User: What surface of the target does this minibinder cover? The target is proteasome chaperone 3 from Ogataea, or possibly one domain of it.

Target sequence: MFSTSYREKTVQLDGHEVKCSVLDFADKQIISLSRDGELDVTYDLQTRPLAVEGSGTQVPTVLIGGNLKTQVLAGQIGQSISKNTILNTSGKFFAKSEPADEDHELLVELVALVKTVLQSQPA

Starting design, 68 residues: SLKLSERQLKSLVMTAMLLVKDRAPPSEEEMLEEVLELVDEISDEDMSFMDLHNKIMIKMGEKYYGNQ

Predicted structure:
Amino acid sequence: MFSTSYREKTVQLDGHEVKCSVLDFADKQIISLSRDGELDVTYDLQTRPLAVEGSGTQVPTVLIGGNLKTQVLAGQIGQSISKNTILNTSGKFFAKSEPADEDHELLVELVALVKTVLQSQPA
Amino acid sequence: SLKLSERQLKSLVMTAMLLVKDRAPPSEEEMLEEVLELVDEISDEDMSFMDLHNKIMIKMGEKYYGNQ
């Protein structure tokens, strides 16, 4: 019997609800990383065995939306996946185009949340 | 009634297309119709877009992975 496993975790970050969910299908998964329930950016993250070593999964394909900062986030999440992944997230995490000191910490915290959910046990 | 932006609708369609790509995928136009029908069936005024998104993808998985 085929079944879909589901994992999630919700945290509060800078006054916003941040939720990560993972829907796990046979040979694919969907990672959703929302800010206050919003998802408006989509990446295709492939595990490519012929990719250049040392760059991780370097080729997140932007399907919808995105900005430079969400692309960095997607690239780092792509280093933690073990199968082809559809990543949905929110462009509002990084609302400003200009660099900000808090962007690095936010990036680290978001990646850590995703890794935590990927390592969690399905309910 | 949950209101979807154009970007949100595109996210649903593209995610569903990628999900079912290897399982006899429909055309993008057919997928849009399927997604819109599911939105109408599933959406609830108290539901976040993330909840709607996940419920739609579960239904897509059941259709394309569970039934062939």

Advisor: It covers a face made mostly of strands, with loops at the edges. The binder's first helix lies over target F25, I30, L63, I64 and I86, and its third helix over target Y6, K19, S21, L23 and L39. All structures and outcomes here are computed, and no affinity is measured.

User: Each trial is compared with the working design, the best one up to that point. What does the binder replacement S48H do?

Advisor: Computed binding is essentially unchanged. Binder S48, in a loop, has no lasting contact with the target. Histidine reaches target G37, as does binder M50 now, but this brings no advantage, and serine stays.

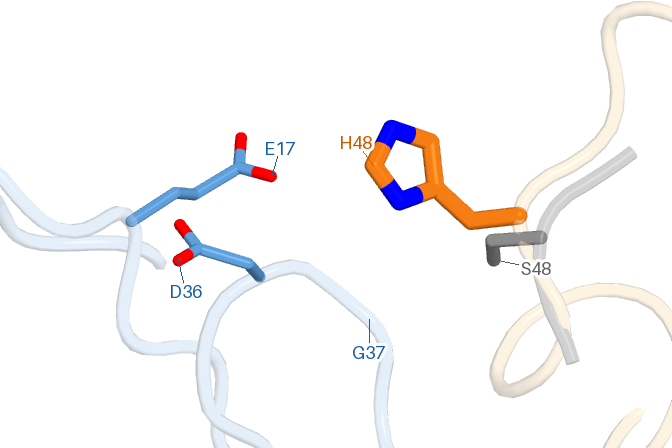
S48H near target E17, D36 and G37, with the old side chain in gray, the new one in orange and target residues in blue. Here and below, any dashes link polar atoms that lie close in one sampled model; the text follows the consensus of the predictions, so the two can differ.

User: What about N54D, in the third helix?

Advisor: It ranks higher and becomes the working design. The asparagine rests against target Y6 and L23 and hydrogen-bonds to S21. Aspartate keeps all of that and adds a hydrogen bond to Y6. A carboxylate is a strong acceptor for hydroxyl groups, which probably explains why it suits this spot between a tyrosine and a serine.

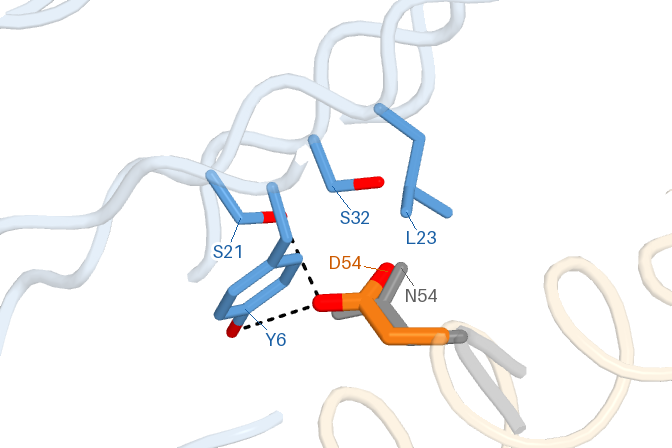
N54D with target Y6, S21, L23 and S32.

User: How does M50F fare?

Advisor: It ranks about level, so methionine stays. Both side chains cover target K19, C20, S21, S32, S34 and L39, suggesting that either large nonpolar group can fill this patch. With phenylalanine, the contact and backbone hydrogen bond to target G37 disappear, while binder K21 gains a salt bridge to target D44.

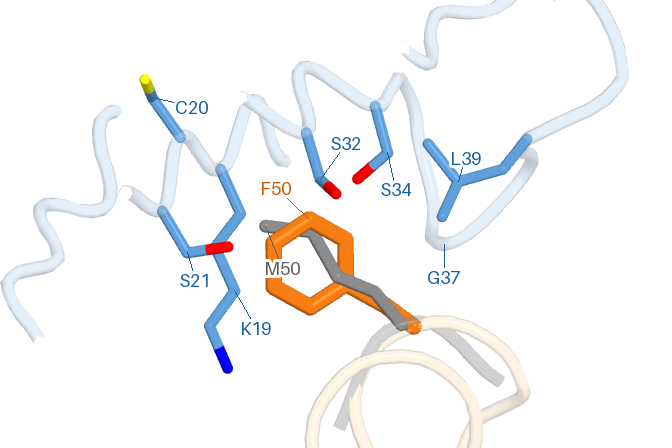
M50F among target K19, C20, S21, S32, S34, G37 and L39.

User: And T15L, in the first helix?

Advisor: Computed binding goes down, so threonine is kept. It touches target I30 and I86 while hydrogen-bonding to N88. Leucine merely leans on N88, and binder L18 loses target L63. The site seems to suit a small side chain that offers both a nonpolar surface and a hydroxyl.

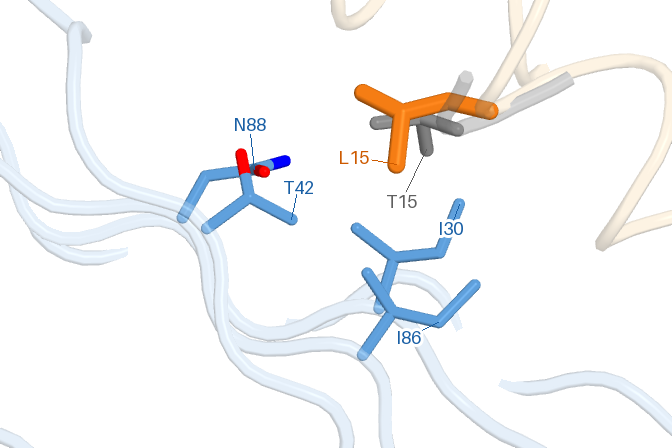
T15L beside target I30, T42, I86 and N88.

User: What happens with M17R, M50F and Y65M together?

Advisor: The combination outperforms in silico, and all three enter the working design. Binder position 17 makes no persistent target contact with either side chain, and F50 covers much the same patch as methionine. Binder Y65 touches target F25 and hydrogen-bonds to D27, whereas M65 lies against K28. Elsewhere, binder L19 gains target I86, and binder D22 is no longer close to the like charge of target D27. M50F alone is neutral, so the other replacements or their combination may matter, but none can be singled out.

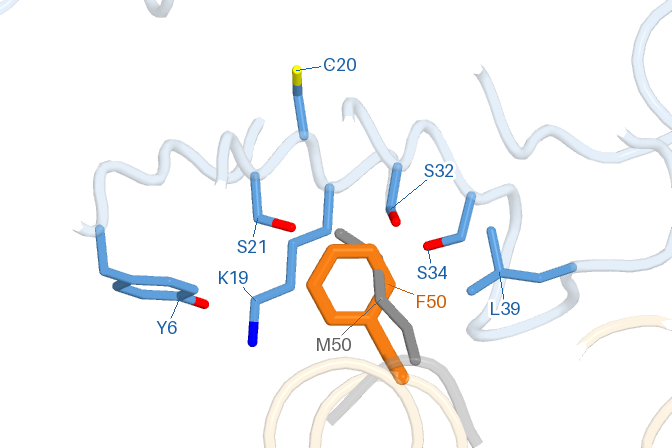
M50F with target Y6, K19, C20, S21, S32, S34 and L39.

User: What does F49V do?

Advisor: The calculation has no clear preference, and phenylalanine stays. Valine gives up the ring's contact with target L39, while its backbone hydrogen-bonds to G37. Binder S11 also gains contacts with target D40, T42 and I64. The ring appears dispensable, though these shifts may offset its loss.

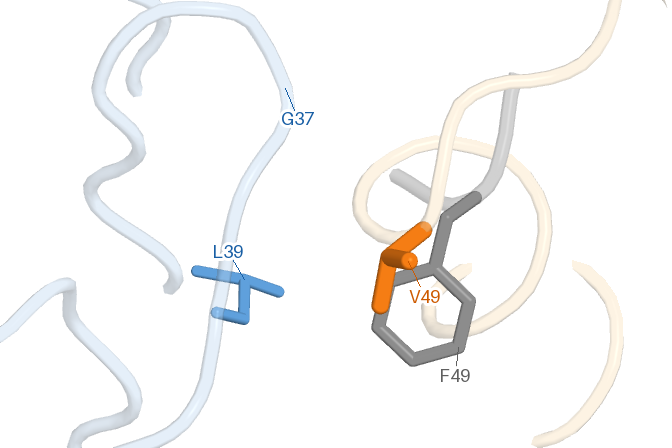
F49V beside target G37 and L39.

User: What is the result of L19K?

Advisor: It ranks far lower and is dropped. Binder L19 nestles among target F25, I30 and I86, with a backbone hydrogen bond to K28. The lysine variant cannot be placed reliably on the target, so its contacts are unknown. Putting a charge in this hydrophobic patch, close to the positive K28, is a likely cause.

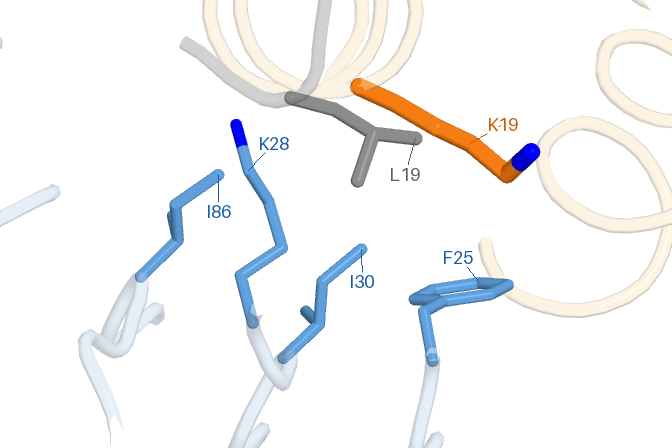
L19K with target F25, K28, I30 and I86.

User: How about R23P, F50Y and H53N?

Advisor: This set is strongly disfavored by the calculation, and the working design stands. Proline removes binder R23's salt bridge to target D27. Binder Y50 loses target C20 but hydrogen-bonds to S21 and the backbone of S32. Binder N53 gives up histidine's contact with target L39 and only grazes S32 and N88. The salt bridge from binder D22 to target K28 also goes. A disturbed loop could be responsible, as could the cost of burying tyrosine's hydroxyl, but the trial cannot separate the causes.

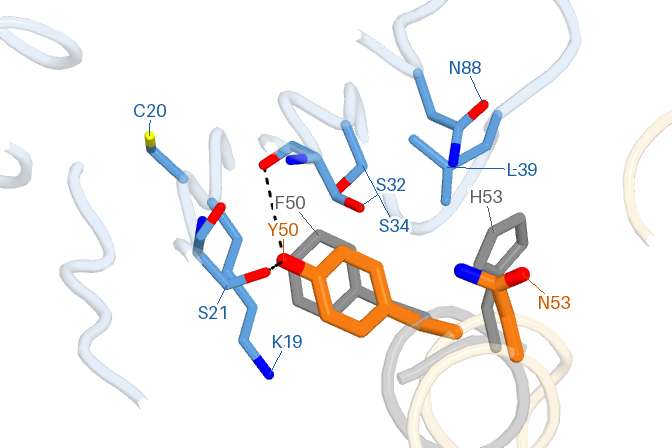
F50Y and H53N with target K19, C20, S21, S32, S34, L39 and N88.

User: Does E62R change anything?

Advisor: Computed binding holds about steady, so glutamate remains. Binder E62 touches target F2, while arginine finds no regular partner. Since both reversing the charge and losing that contact are tolerated, the position probably contributes little.

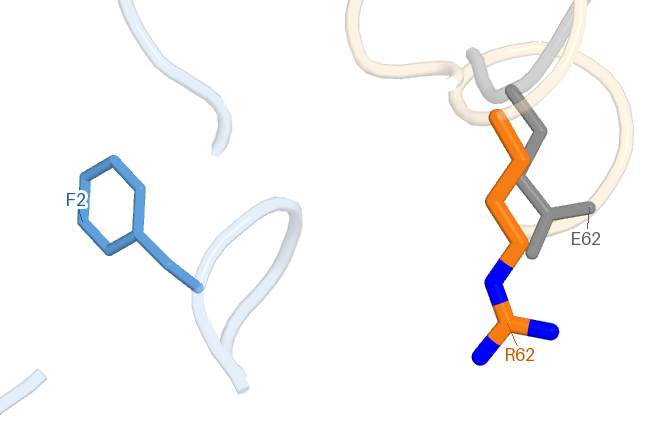
E62R near target F2.

User: What do L19P, D22E and H53Y do together?

Advisor: They underperform badly in silico, and none is kept. Binder P19 retains only target F25, losing I30, I86 and the backbone hydrogen bond to K28. Binder E22 lacks aspartate's salt bridge to K28. Binder Y53 extends beyond target L39 to I30 and hydrogen-bonds to N88, while binder T15 loses its contact with I30 and its bond to N88. Proline may distort the first helix and tyrosine may crowd out T15, though neither effect is isolated.

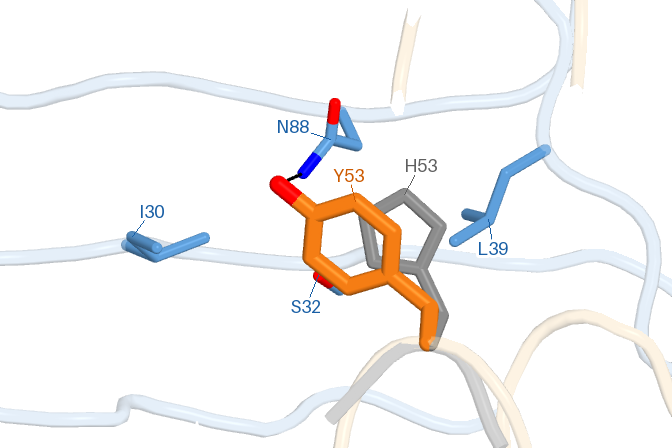
H53Y with target I30, S32, L39 and N88.

User: And M14R, F50Y and G66D?

Advisor: Computed binding goes down sharply, so the working design is unchanged. Binder M14 touches target T42 and I64, while arginine keeps only I64, setting a charge beside a nonpolar residue. Binder D66 meets target F2, which glycine only brushes. Binder Y50 again trades target C20 for hydrogen bonds to S21 and S32. Both sets containing F50Y rank far lower, which makes it suspect without proving it is the cause.

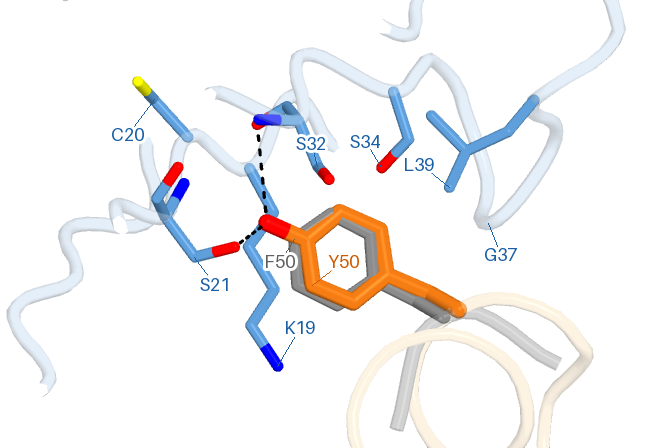
F50Y among target K19, C20, S21, S32, S34, G37 and L39.

User: What about S11V?

Advisor: The ranking hardly moves, and serine stays. It only skims target L39, T42 and N88, whereas valine settles against D40 and I64. Binder R7 gains target I64 and a hydrogen bond to the D40 backbone, but binder M14, L18 and L19 lose target T42, D44 and I86, respectively. These changes may cancel out.

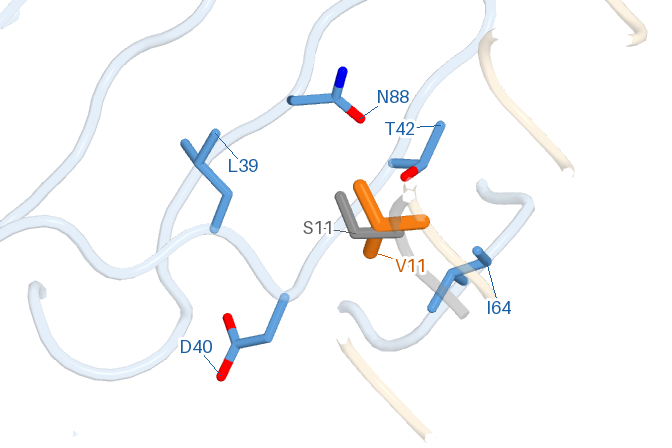
S11V with target L39, D40, T42, I64 and N88.

User: How do L18A, F49M and E62D fare?

Advisor: They are disfavored by the calculation and set aside. Binder A18 keeps target I86 and the backbone hydrogen bond to K28, but lacks leucine's reach to D44. Binder M49 keeps target L39 and adds a backbone hydrogen bond to G37, while binder D62 loses target F2. Positions 49 and 62 each tolerate another replacement, so the lost bulk at 18 is a plausible but unproven explanation.

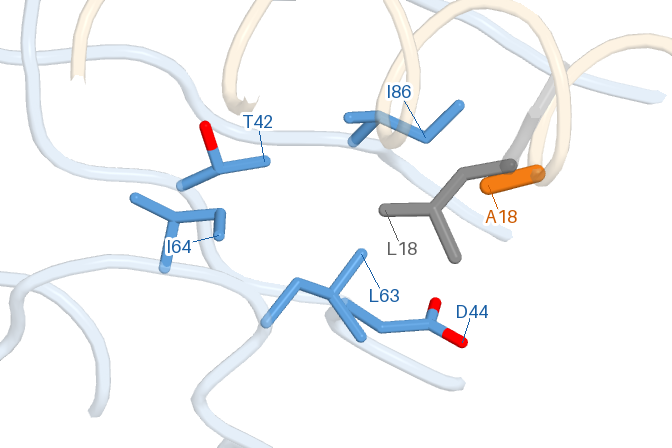
L18A with target T42, D44, L63, I64 and I86.

User: What comes of S11V, S48T and H53N?

Advisor: Computed binding goes up, and all three join the working design. Binder V11 again rests on target D40 and I64, where serine has little contact, and binder R7 makes the same gains as before. Binder T48 reaches target G37, unlike serine, and binder N53 keeps histidine's contact with target L39. S11V alone is neutral, as is reaching G37 with histidine, and H53N also appears in a set that ranks far lower. The contacts do not reveal what tips the balance.

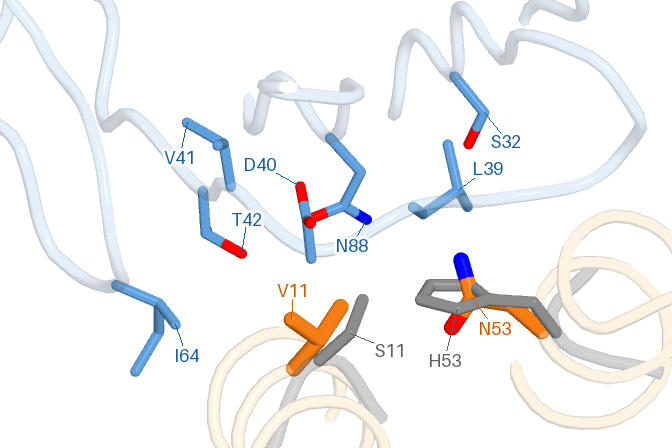
S11V and H53N with target S32, L39, D40, V41, T42, I64 and N88.

User: What about F49Y, F50E and M57L?

Advisor: The variant ranks much lower and is not kept. Binder Y49 and L57 preserve their predecessors' contacts with target L39 and I30, respectively. Binder F50, however, spans target K19, C20, S21, S32, S34, G37 and L39 in the working design, and glutamate offers only a hydrogen bond to S34. Losing that broad coverage is the likeliest cause, although F50E is not tested alone.

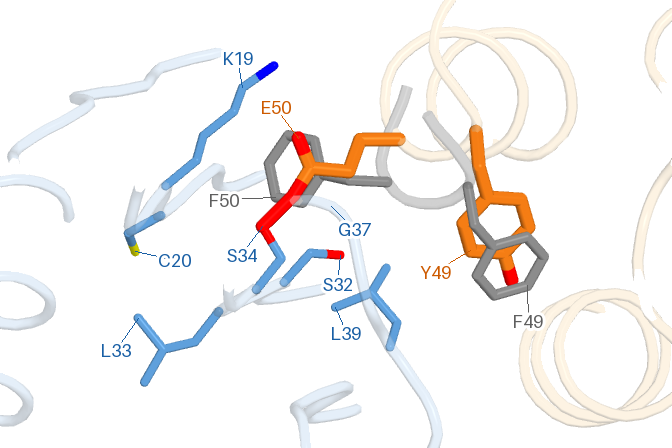
F50E and F49Y with target K19, C20, S32, L33, S34, G37 and L39.

User: And L19D, M57Y and M65Q?

Advisor: They are heavily disfavored by the calculation, and the working design stays. In it, binder L19 touches target F25, K28 and I30, binder M57 touches I30, and binder M65 now touches F25. The variant has no trustworthy bound arrangement to compare. All three replacements add polarity over a largely hydrophobic area. L19D would fit the pattern of L19K, with either charge unwelcome, but the other two may contribute.

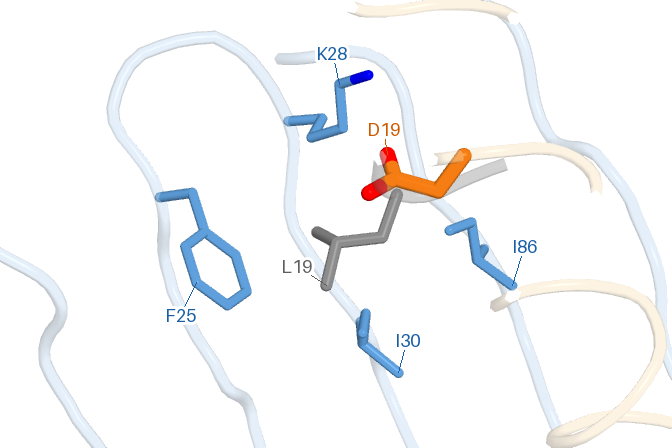
L19D, with the variant laid onto the earlier design's pose, beside target F25, K28, I30 and I86.

User: Which design is best overall?

Advisor: It is the one carrying N54D, then M17R, M50F and Y65M, then S11V, S48T and H53N. Its computed binding is far above that of the starting design, and its interface is predicted with confidence.

Final sequence: SLKLSERQLKVLVMTARLLVKDRAPPSEEEMLEEVLELVDEISDEDMTFFDLNDKIMIKMGEKYMGNQ

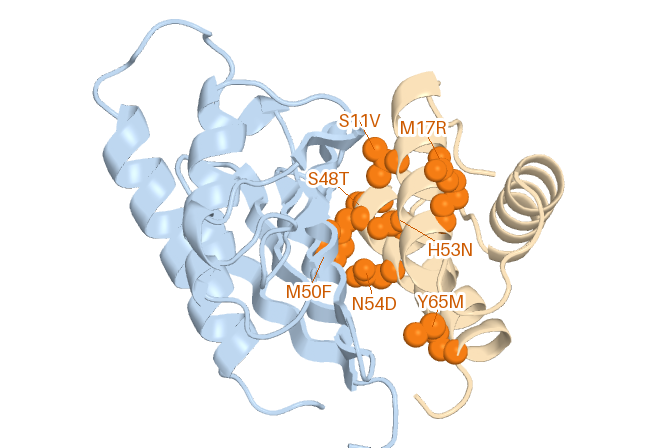
The whole final complex, with the target in pale blue, the binder in pale orange and side chains that differ from the start as orange spheres.

User: So what does this target want from a binder?

Advisor: The predictions favor nonpolar cover for its hydrophobic strands, with well-placed polar partners. The clearest evidence supports leucine at binder position 19 against target F25 and I30, threonine at 15 hydrogen-bonding to target N88, and aspartate at 54 accepting hydrogen bonds from target Y6 and S21. Binder position 50 takes phenylalanine or methionine over the patch around target S21, S32 and L39.

With less certainty, the predictions favor keeping binder M14 and L18 over target L63, I64 and I86, and the salt bridge from binder D22 to target K28. Binder positions 11, 48, 49 and 62 each tolerate a single replacement.

They disfavor lysine at binder position 19 and leucine at 15. Judging only from combined replacements, they also caution against proline or aspartate at 19, tyrosine or glutamate at 50, arginine at 14 and alanine at 18.